Variants of a minibinder against a PapC-like domain

The target was the PapC-like C-terminal domain-containing protein from the Acinetobacter calcoaceticus/baumannii complex.

Target sequence: MVDFGAHRVISGLVRIVDKNNMPLLPGYSVRINGQQDAVVGYDGEVFVPNLLRQNKLEVDLLDHGTCQINFTYESKQYSAKKLGPYVCQ

Starting binder: NPPLTRKERAQENFLDAQRPIKKYFDEHDGWAGEDEDHEPDEELINLIENVLKKQAEFLRELQ

Computed backbone of the complex, before any changes:
């Protein structure tokens, strides 16, 4: 069991693409909901350990600036999910 | 090819840890647990814990 305290949490693997529908390269830093740090992995995927109903991921593209995605997710149950693709703008 | 730097090793370890989670979802995506009130099984919990560990290690190298 993933220990996020007594509260059940929803985790997700969020796929992020650029404006050309190409997956983001691995290694970019991501700030999740202003609080958690993550990293872009293969296929533009970011593991989000605690999905909320409203989610904002801010990606540091280094020399190419930043981009963000915003999406909503409503959970009916605790689970781990695949989400996206979302365009990072 | 030169040996991997510490940062490159940490990145590779993180990416290696992420790959099995994608496989897990592909193998279990259509099974009853996707939208049901189920606890994650032990396999998924272990995969999540490992990727979070490797991600933290890689993030430290980015600092």
């Amino acid at each position: 069991m993933v220990d996020f305290g007594a509260h059940r949490v929803i985790s997700g693997l969020v796929r992020i693409v650029d404006k050309n529908n190409m997956p983001l390269l691995p290694g970019y830093s991501v700030r999740i909901n202003g609080q958690q740090d993550a990293v872009v992995g293969y296929d533009g995927e970011v593991f989000v350990p605690n999905l909320l109903r409203q989610n904002k991921l801010e990606v540091d593209l280094l020399d190419h600036g930043t981009c963000q995605i915003n999406f909503t997710y409503e959970s009916k149950q605790y689970s781990a999910k695949k989400l996206g693709p979302y365009v990072c703008q | 090819n030169p040996p991997l730097t510490r940062k490159e090793r940490a990145q590779e370890n993180f990416l290696d840890a992420q790959r099995p989670i994608k496989k897990y979802f592909d193998e279990h995506d259509g099974w009853a647990g996707e939208d049901e009130d189920h606890e994650p099984d032990e396999e998924l919990i272990n995969l999540i814990e490992n990727v979070l560990k490797k991600q933290a290690e890689f993030l430290r190298e980015l600092q």

All structures and binding outcomes here were predicted by computation, and none was measured in an assay.

Introduced into the starting binder, E39Q left predicted affinity essentially unchanged. The binder's loop residue Glu39 had formed a salt bridge with target Arg8, whereas glutamine only grazed target Ala6 and His7. That ion pair seemed dispensable, and the starting binder remained the parent sequence.

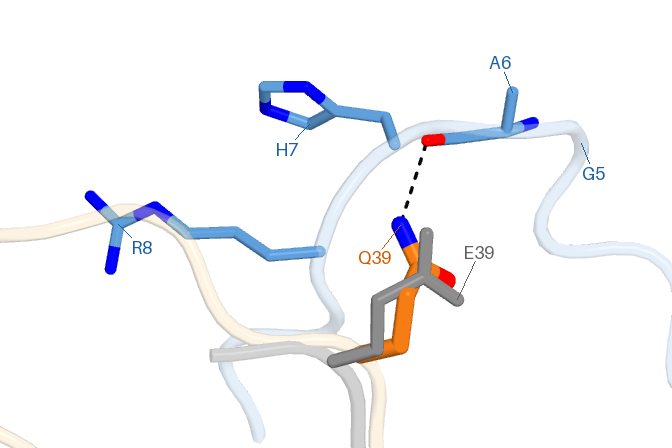
E39Q near target Ala6, His7 and Arg8, with the old binder laid onto the new pose, the old side chain gray, the new one orange and target residues blue. The close-ups each come from a single predicted structure, whose polar contacts are dashed; a bond that most other predictions lack is treated as absent in the text.

With I21L, the binder was expected to bind far more tightly. Ile21, in its first helix, had made no consistent contact, but leucine rested against target Phe47 and the binder shifted its position. Moving the branch point one carbon outward probably let the side chain reach the ring. This variant became the parent sequence.

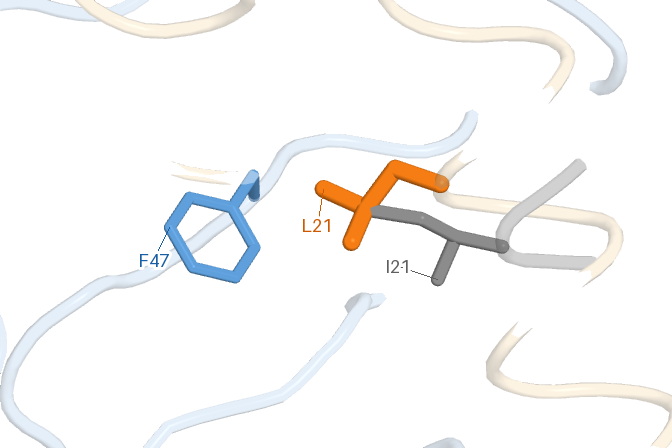
I21L beside target Phe47.

In the F14I variant, predicted recognition of the target was far poorer. Phe14, in the binder's first helix, had lain across target Val39, Val40 and Gly41, and with isoleucine the binder could not be placed reliably. Glycine leaves a strand's surface open, which a flat ring plausibly covers better than a short, branched chain.

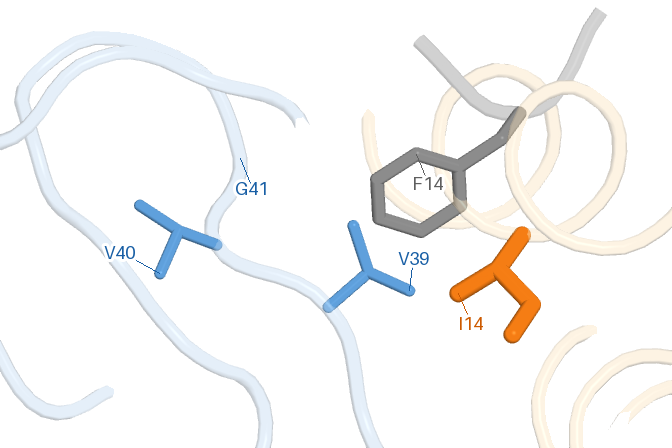
F14I with target Val39, Val40 and Gly41.

Edited by F14Y, the binder was predicted to bind much less strongly. Tyrosine touched target Val39 and hydrogen-bonded to its backbone, but gave up target Val40 and Gly41 as the binder moved. Accommodating the hydroxyl apparently displaced the ring, at a cost the new bond did not repay.

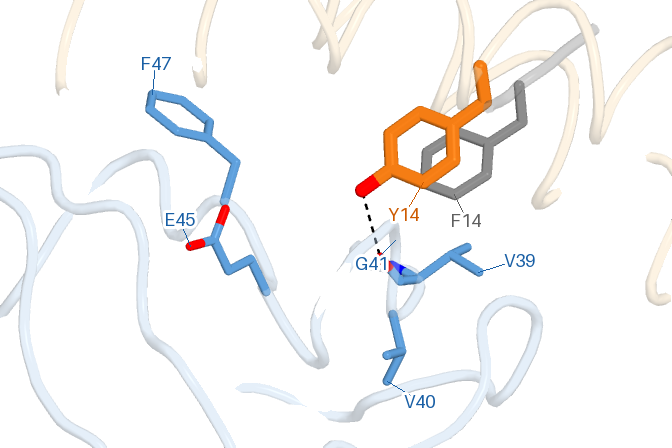
F14Y among target Val39, Val40, Gly41, Glu45 and Phe47.

Compared with the parent sequence, the binder carrying F25D showed a large loss of computed affinity. Phe25, further along the first helix, had contacted target Gly12, Leu13, Phe47 and Lys81. Aspartate instead paired with target Lys82 in an altered binding position. A salt bridge seemed a poor substitute for such broad nonpolar packing.

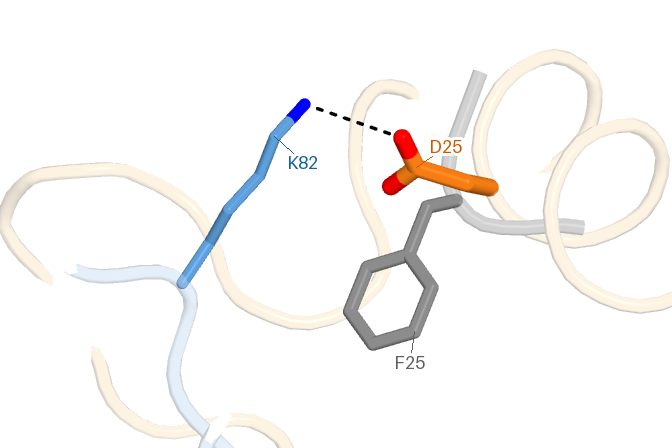
F25D near target Lys82, with the old binder superimposed on the new pose.

The binder bearing L21T+H38N underperformed the parent sequence in the predictions. Its Thr21 no longer held target Phe47, while Asn38, at a previously unengaged loop position, merely brushed target Tyr78. Losing the leucine was the likelier cause, although the mutations were not tested separately.

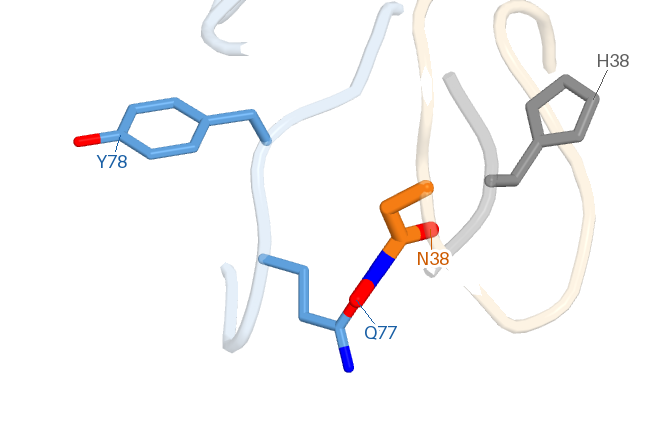
H38N near target Gln77 and Tyr78, with the old binder superimposed on the new pose.

Introducing L52N severely compromised predicted affinity. Leu52, in the binder's second helix, had leaned on target Phe47, whereas asparagine scarcely reached that ring or neighboring Pro49. Binder Val51 picked up contact with the ring without rescuing the variant, suggesting that position 52 needed a hydrophobic side chain of its own.

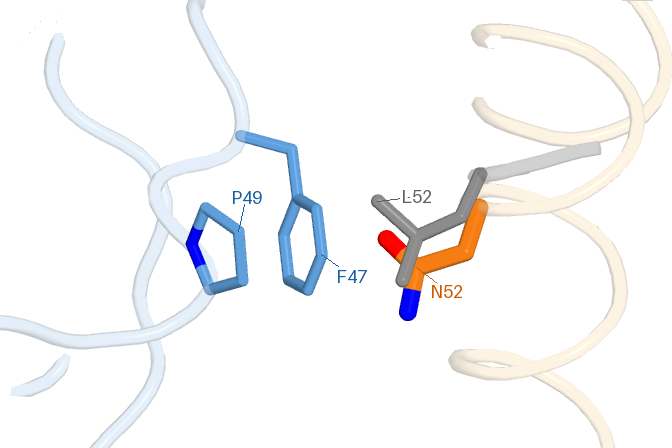
L52N beside target Phe47 and Pro49.

With E34V+L52M, the binder was expected to bind about as tightly as the parent sequence. Its Met52 preserved the packing on target Phe47, consistent with a need for nonpolar bulk more than for leucine's exact shape. In the binder's loop, Val34 lost the glutamate's faint contacts with target Gln77 and Tyr78. Neither mutation was kept.

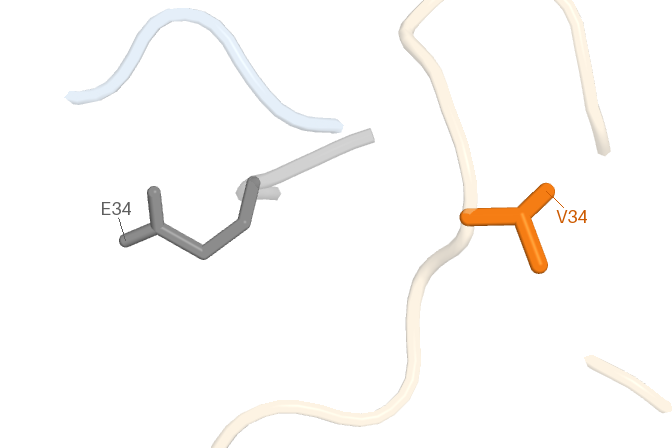
E34V, with the old binder superimposed on the new pose and no target residue near enough to draw.

In the L15K variant, modelled recognition was much poorer. Leu15, in the binder's first helix, had nestled against target Pro26, Gly41 and Tyr42, and lysine left no dependable binding arrangement. This largely nonpolar patch probably could not compensate for burying a charge.

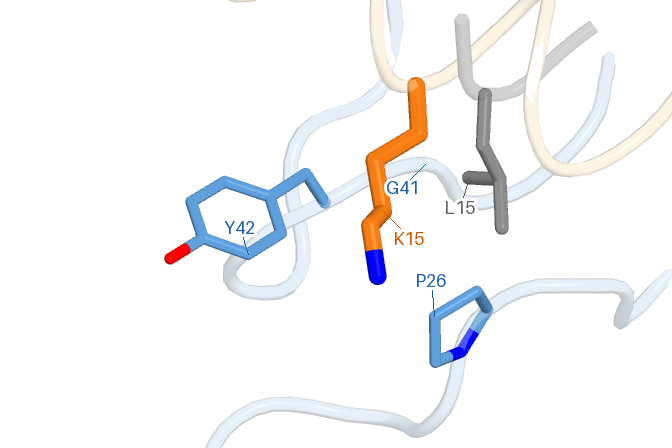
L15K with target Pro26, Gly41 and Tyr42.

When edited by K22R, the binder was predicted to bind less strongly. Lys22, in its first helix, had formed salt bridges with target Asp43 and Glu45. Arginine retained the Glu45 bridge and added packing on target Leu13 and Tyr42, but lost Asp43, while binder Phe14 slipped off target Val40. Lysine's compact charged tip may have fitted the acidic pair better.

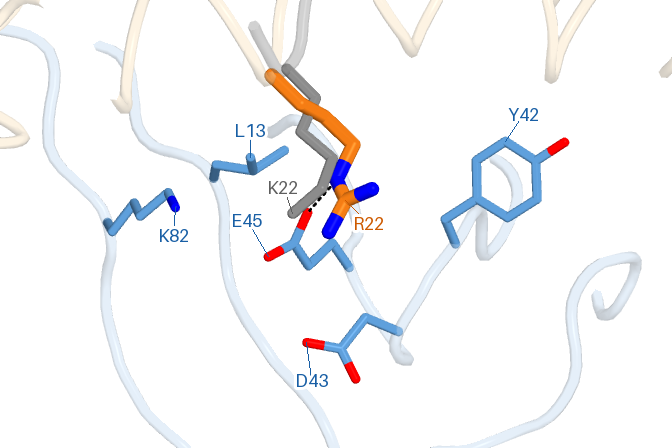
K22R among target Leu13, Tyr42, Asp43, Glu45 and Lys82.

Relative to the parent sequence, the binder carrying F58Y gained predicted affinity. This second-helix ring still lay against target Gly27 and Val39, and now also hydrogen-bonded to the Gly27 backbone. Unlike at binder position 14, the hydroxyl found a partner without disturbing the ring's packing, which probably explained the gain. F58Y joined I21L in the parent sequence.

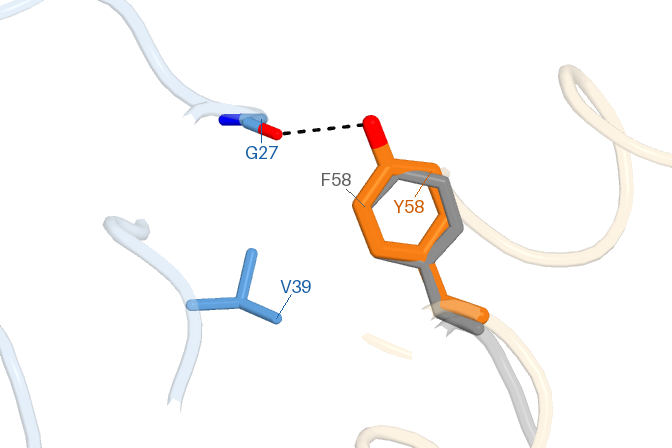
F58Y beside target Gly27 and Val39.

The binder bearing E34D was computed to perform like the parent sequence. Its loop residue Glu34 had only skimmed the target from Ser75 to Tyr78, and the shorter aspartate skimmed Tyr78 alone. There was apparently little to lose, and the mutation was not retained.

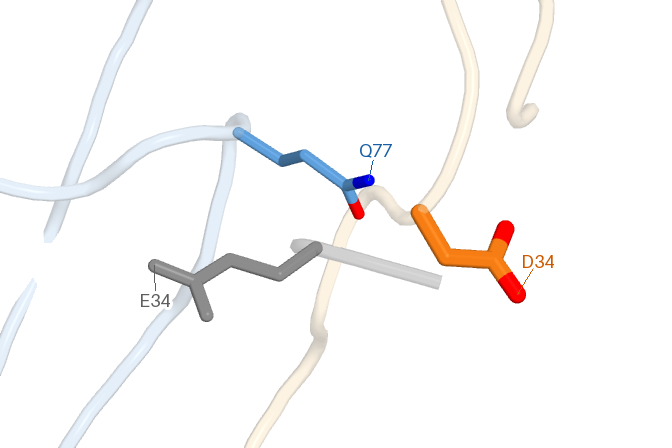
E34D near target Gln77, with the old binder superimposed on the new pose.

Placed in the binder, L21K sharply reduced predicted affinity. Where leucine had sat against target Phe47, lysine made only glancing contact with it and target Leu13. Nearby, binder Gln18 lost its packing on target Gly41 and its hydrogen bond to the backbone of target Glu45. A charge beside this hydrophobic patch seemed to unsettle the neighboring turn of the helix too.

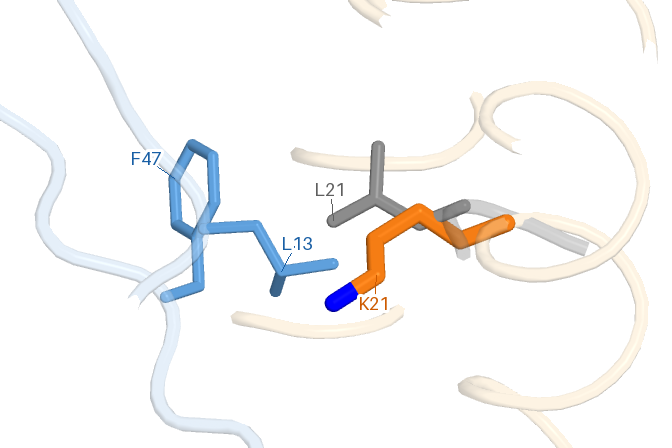
L21K beside target Leu13 and Phe47.

With D29S+Q55A, binding was expected to be about as tight as before. Gln55, in the binder's second helix, had packed against target Ala38 and Val39 and hydrogen-bonded to the target backbone at Asp37 and Val39; alanine hardly reached Val39. In the binder's loop, Ser29 lost the aspartate's marginal contact with target Ala80 and Lys81. New contacts elsewhere, including binder Ile48 on target Phe4, may have compensated. The parent sequence was retained.

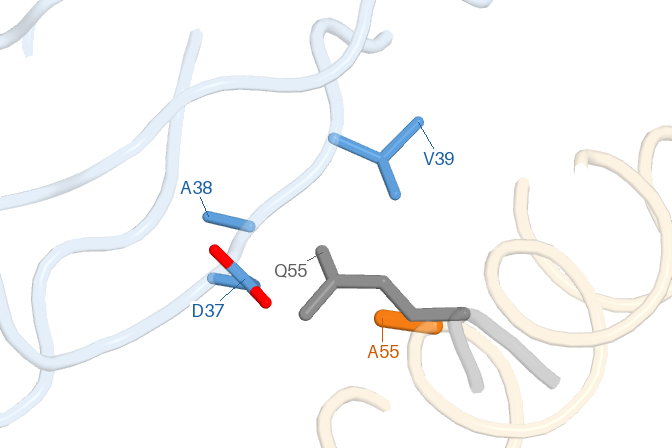
Q55A alongside target Asp37, Ala38 and Val39.

In the E12R variant, predicted recognition was intact. Neither glutamate nor arginine at this first-helix position engaged the target consistently, which presumably made the charge reversal harmless. It was not carried forward.

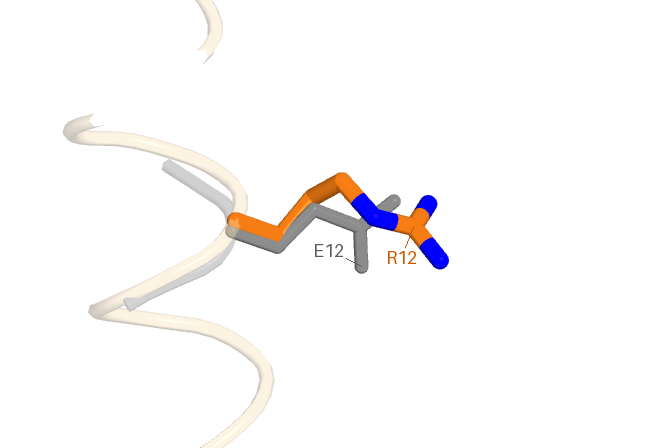
E12R, with no target residue near enough to draw.

Once edited by Q18F+D29I, the binder was predicted to bind more strongly. Its Gln18 had touched target Gly41 and hydrogen-bonded to the target backbone at Tyr42 and Glu45. Phenylalanine traded those bonds for packing across the same residues and target Leu13. In the loop, Ile29 settled against target Ala80 and Lys81, which aspartate had only grazed. The binder also shifted, its Gly30 forming a backbone hydrogen bond with target Lys82 and its Trp31 packing on that residue. Added nonpolar contact at either site could have contributed, and both mutations entered the parent sequence.

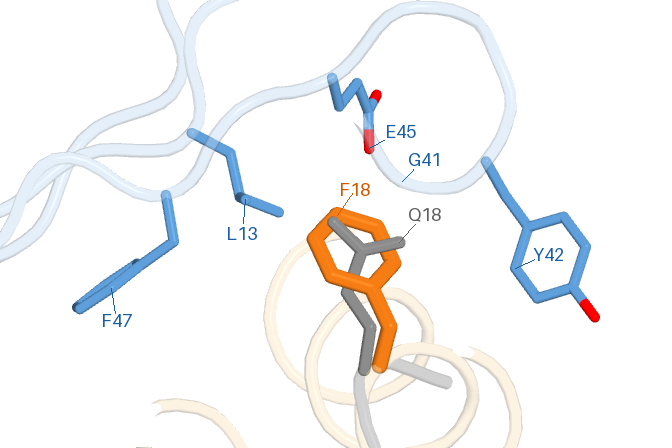
Q18F among target Leu13, Gly41, Tyr42, Glu45 and Phe47.

Against this parent sequence, the binder carrying F18E+L59N showed a loss of modelled affinity. Its Glu18 kept contact with target Gly41 and Tyr42, bonding to the latter's backbone, but lost target Leu13 and brought a negative charge close to target Glu45. In the second helix, Asn59 made only tenuous contacts where leucine had rested on target Asp37 and Val39. Repulsion, lost packing or both could have been responsible.

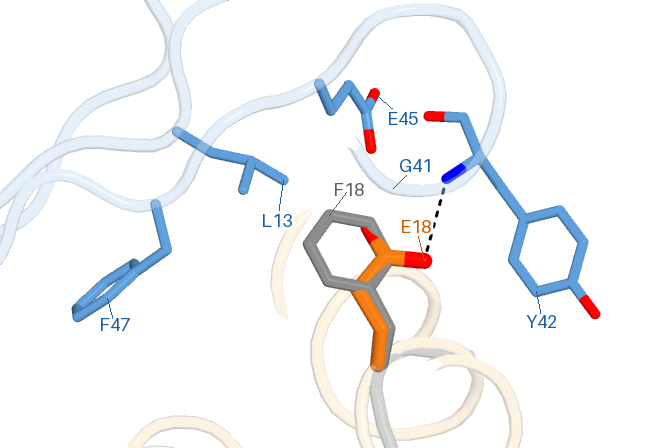
F18E among target Leu13, Gly41, Tyr42, Glu45 and Phe47.

The binder bearing F18N roughly matched the parent sequence in the predictions. Asparagine gave up the ring's wider packing but touched target Gly41 and hydrogen-bonded to the backbone of target Tyr42. A neutral amide thus seemed to serve as well as a ring, hinting that the earlier gain owed much to D29I, although that mutation was never tested alone. Phe18 was kept.

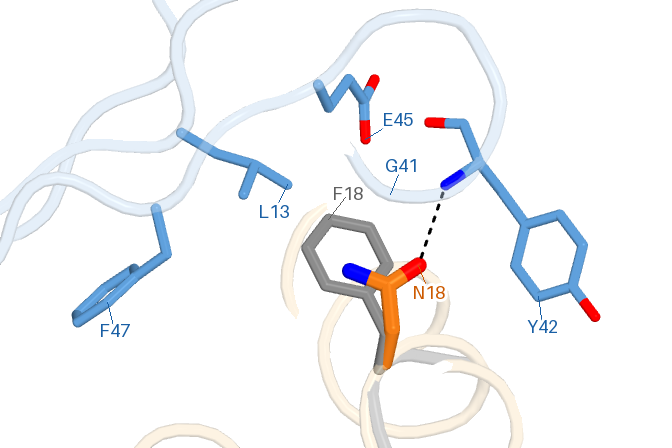
F18N among target Leu13, Gly41, Tyr42, Glu45 and Phe47.

The best design overall carried Q18F+I21L+D29I+F58Y. It was predicted to bind far better than the starting binder, and its interface was modelled with confidence.

Final binder: NPPLTRKERAQENFLDAFRPLKKYFDEHIGWAGEDEDHEPDEELINLIENVLKKQAEYLRELQ

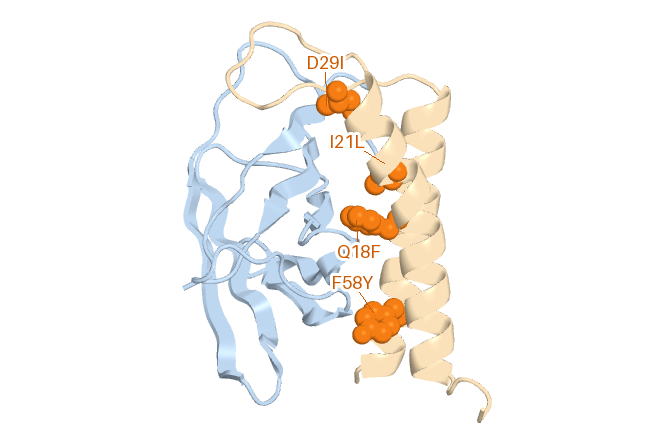
The final complex, with the target pale blue, the binder pale orange and the side chains of Q18F+I21L+D29I+F58Y as orange spheres.

Taken together, the predictions favored nonpolar coverage of two target patches. Around target Phe47, they preferred binder Leu21, Phe25 and leucine or, apparently, methionine at 52. Along target Val39 to Tyr42 and nearby Pro26 and Gly27, they preferred binder Phe14, Leu15 and Tyr58, the last adding a hydrogen bond to the backbone. They also favored binder Lys22 against target Asp43 and Glu45, phenylalanine or asparagine at binder position 18, and probably isoleucine at 29 against target Ala80 and Lys81. Binder positions 12, 34, 39 and 55 tolerated the mutations tried. The predictions argued against charged or polar replacements at binder positions 15, 21, 25 and 52, isoleucine at 21, isoleucine or tyrosine at 14, arginine at 22 and, less certainly, an acid at 18 or asparagine at 59.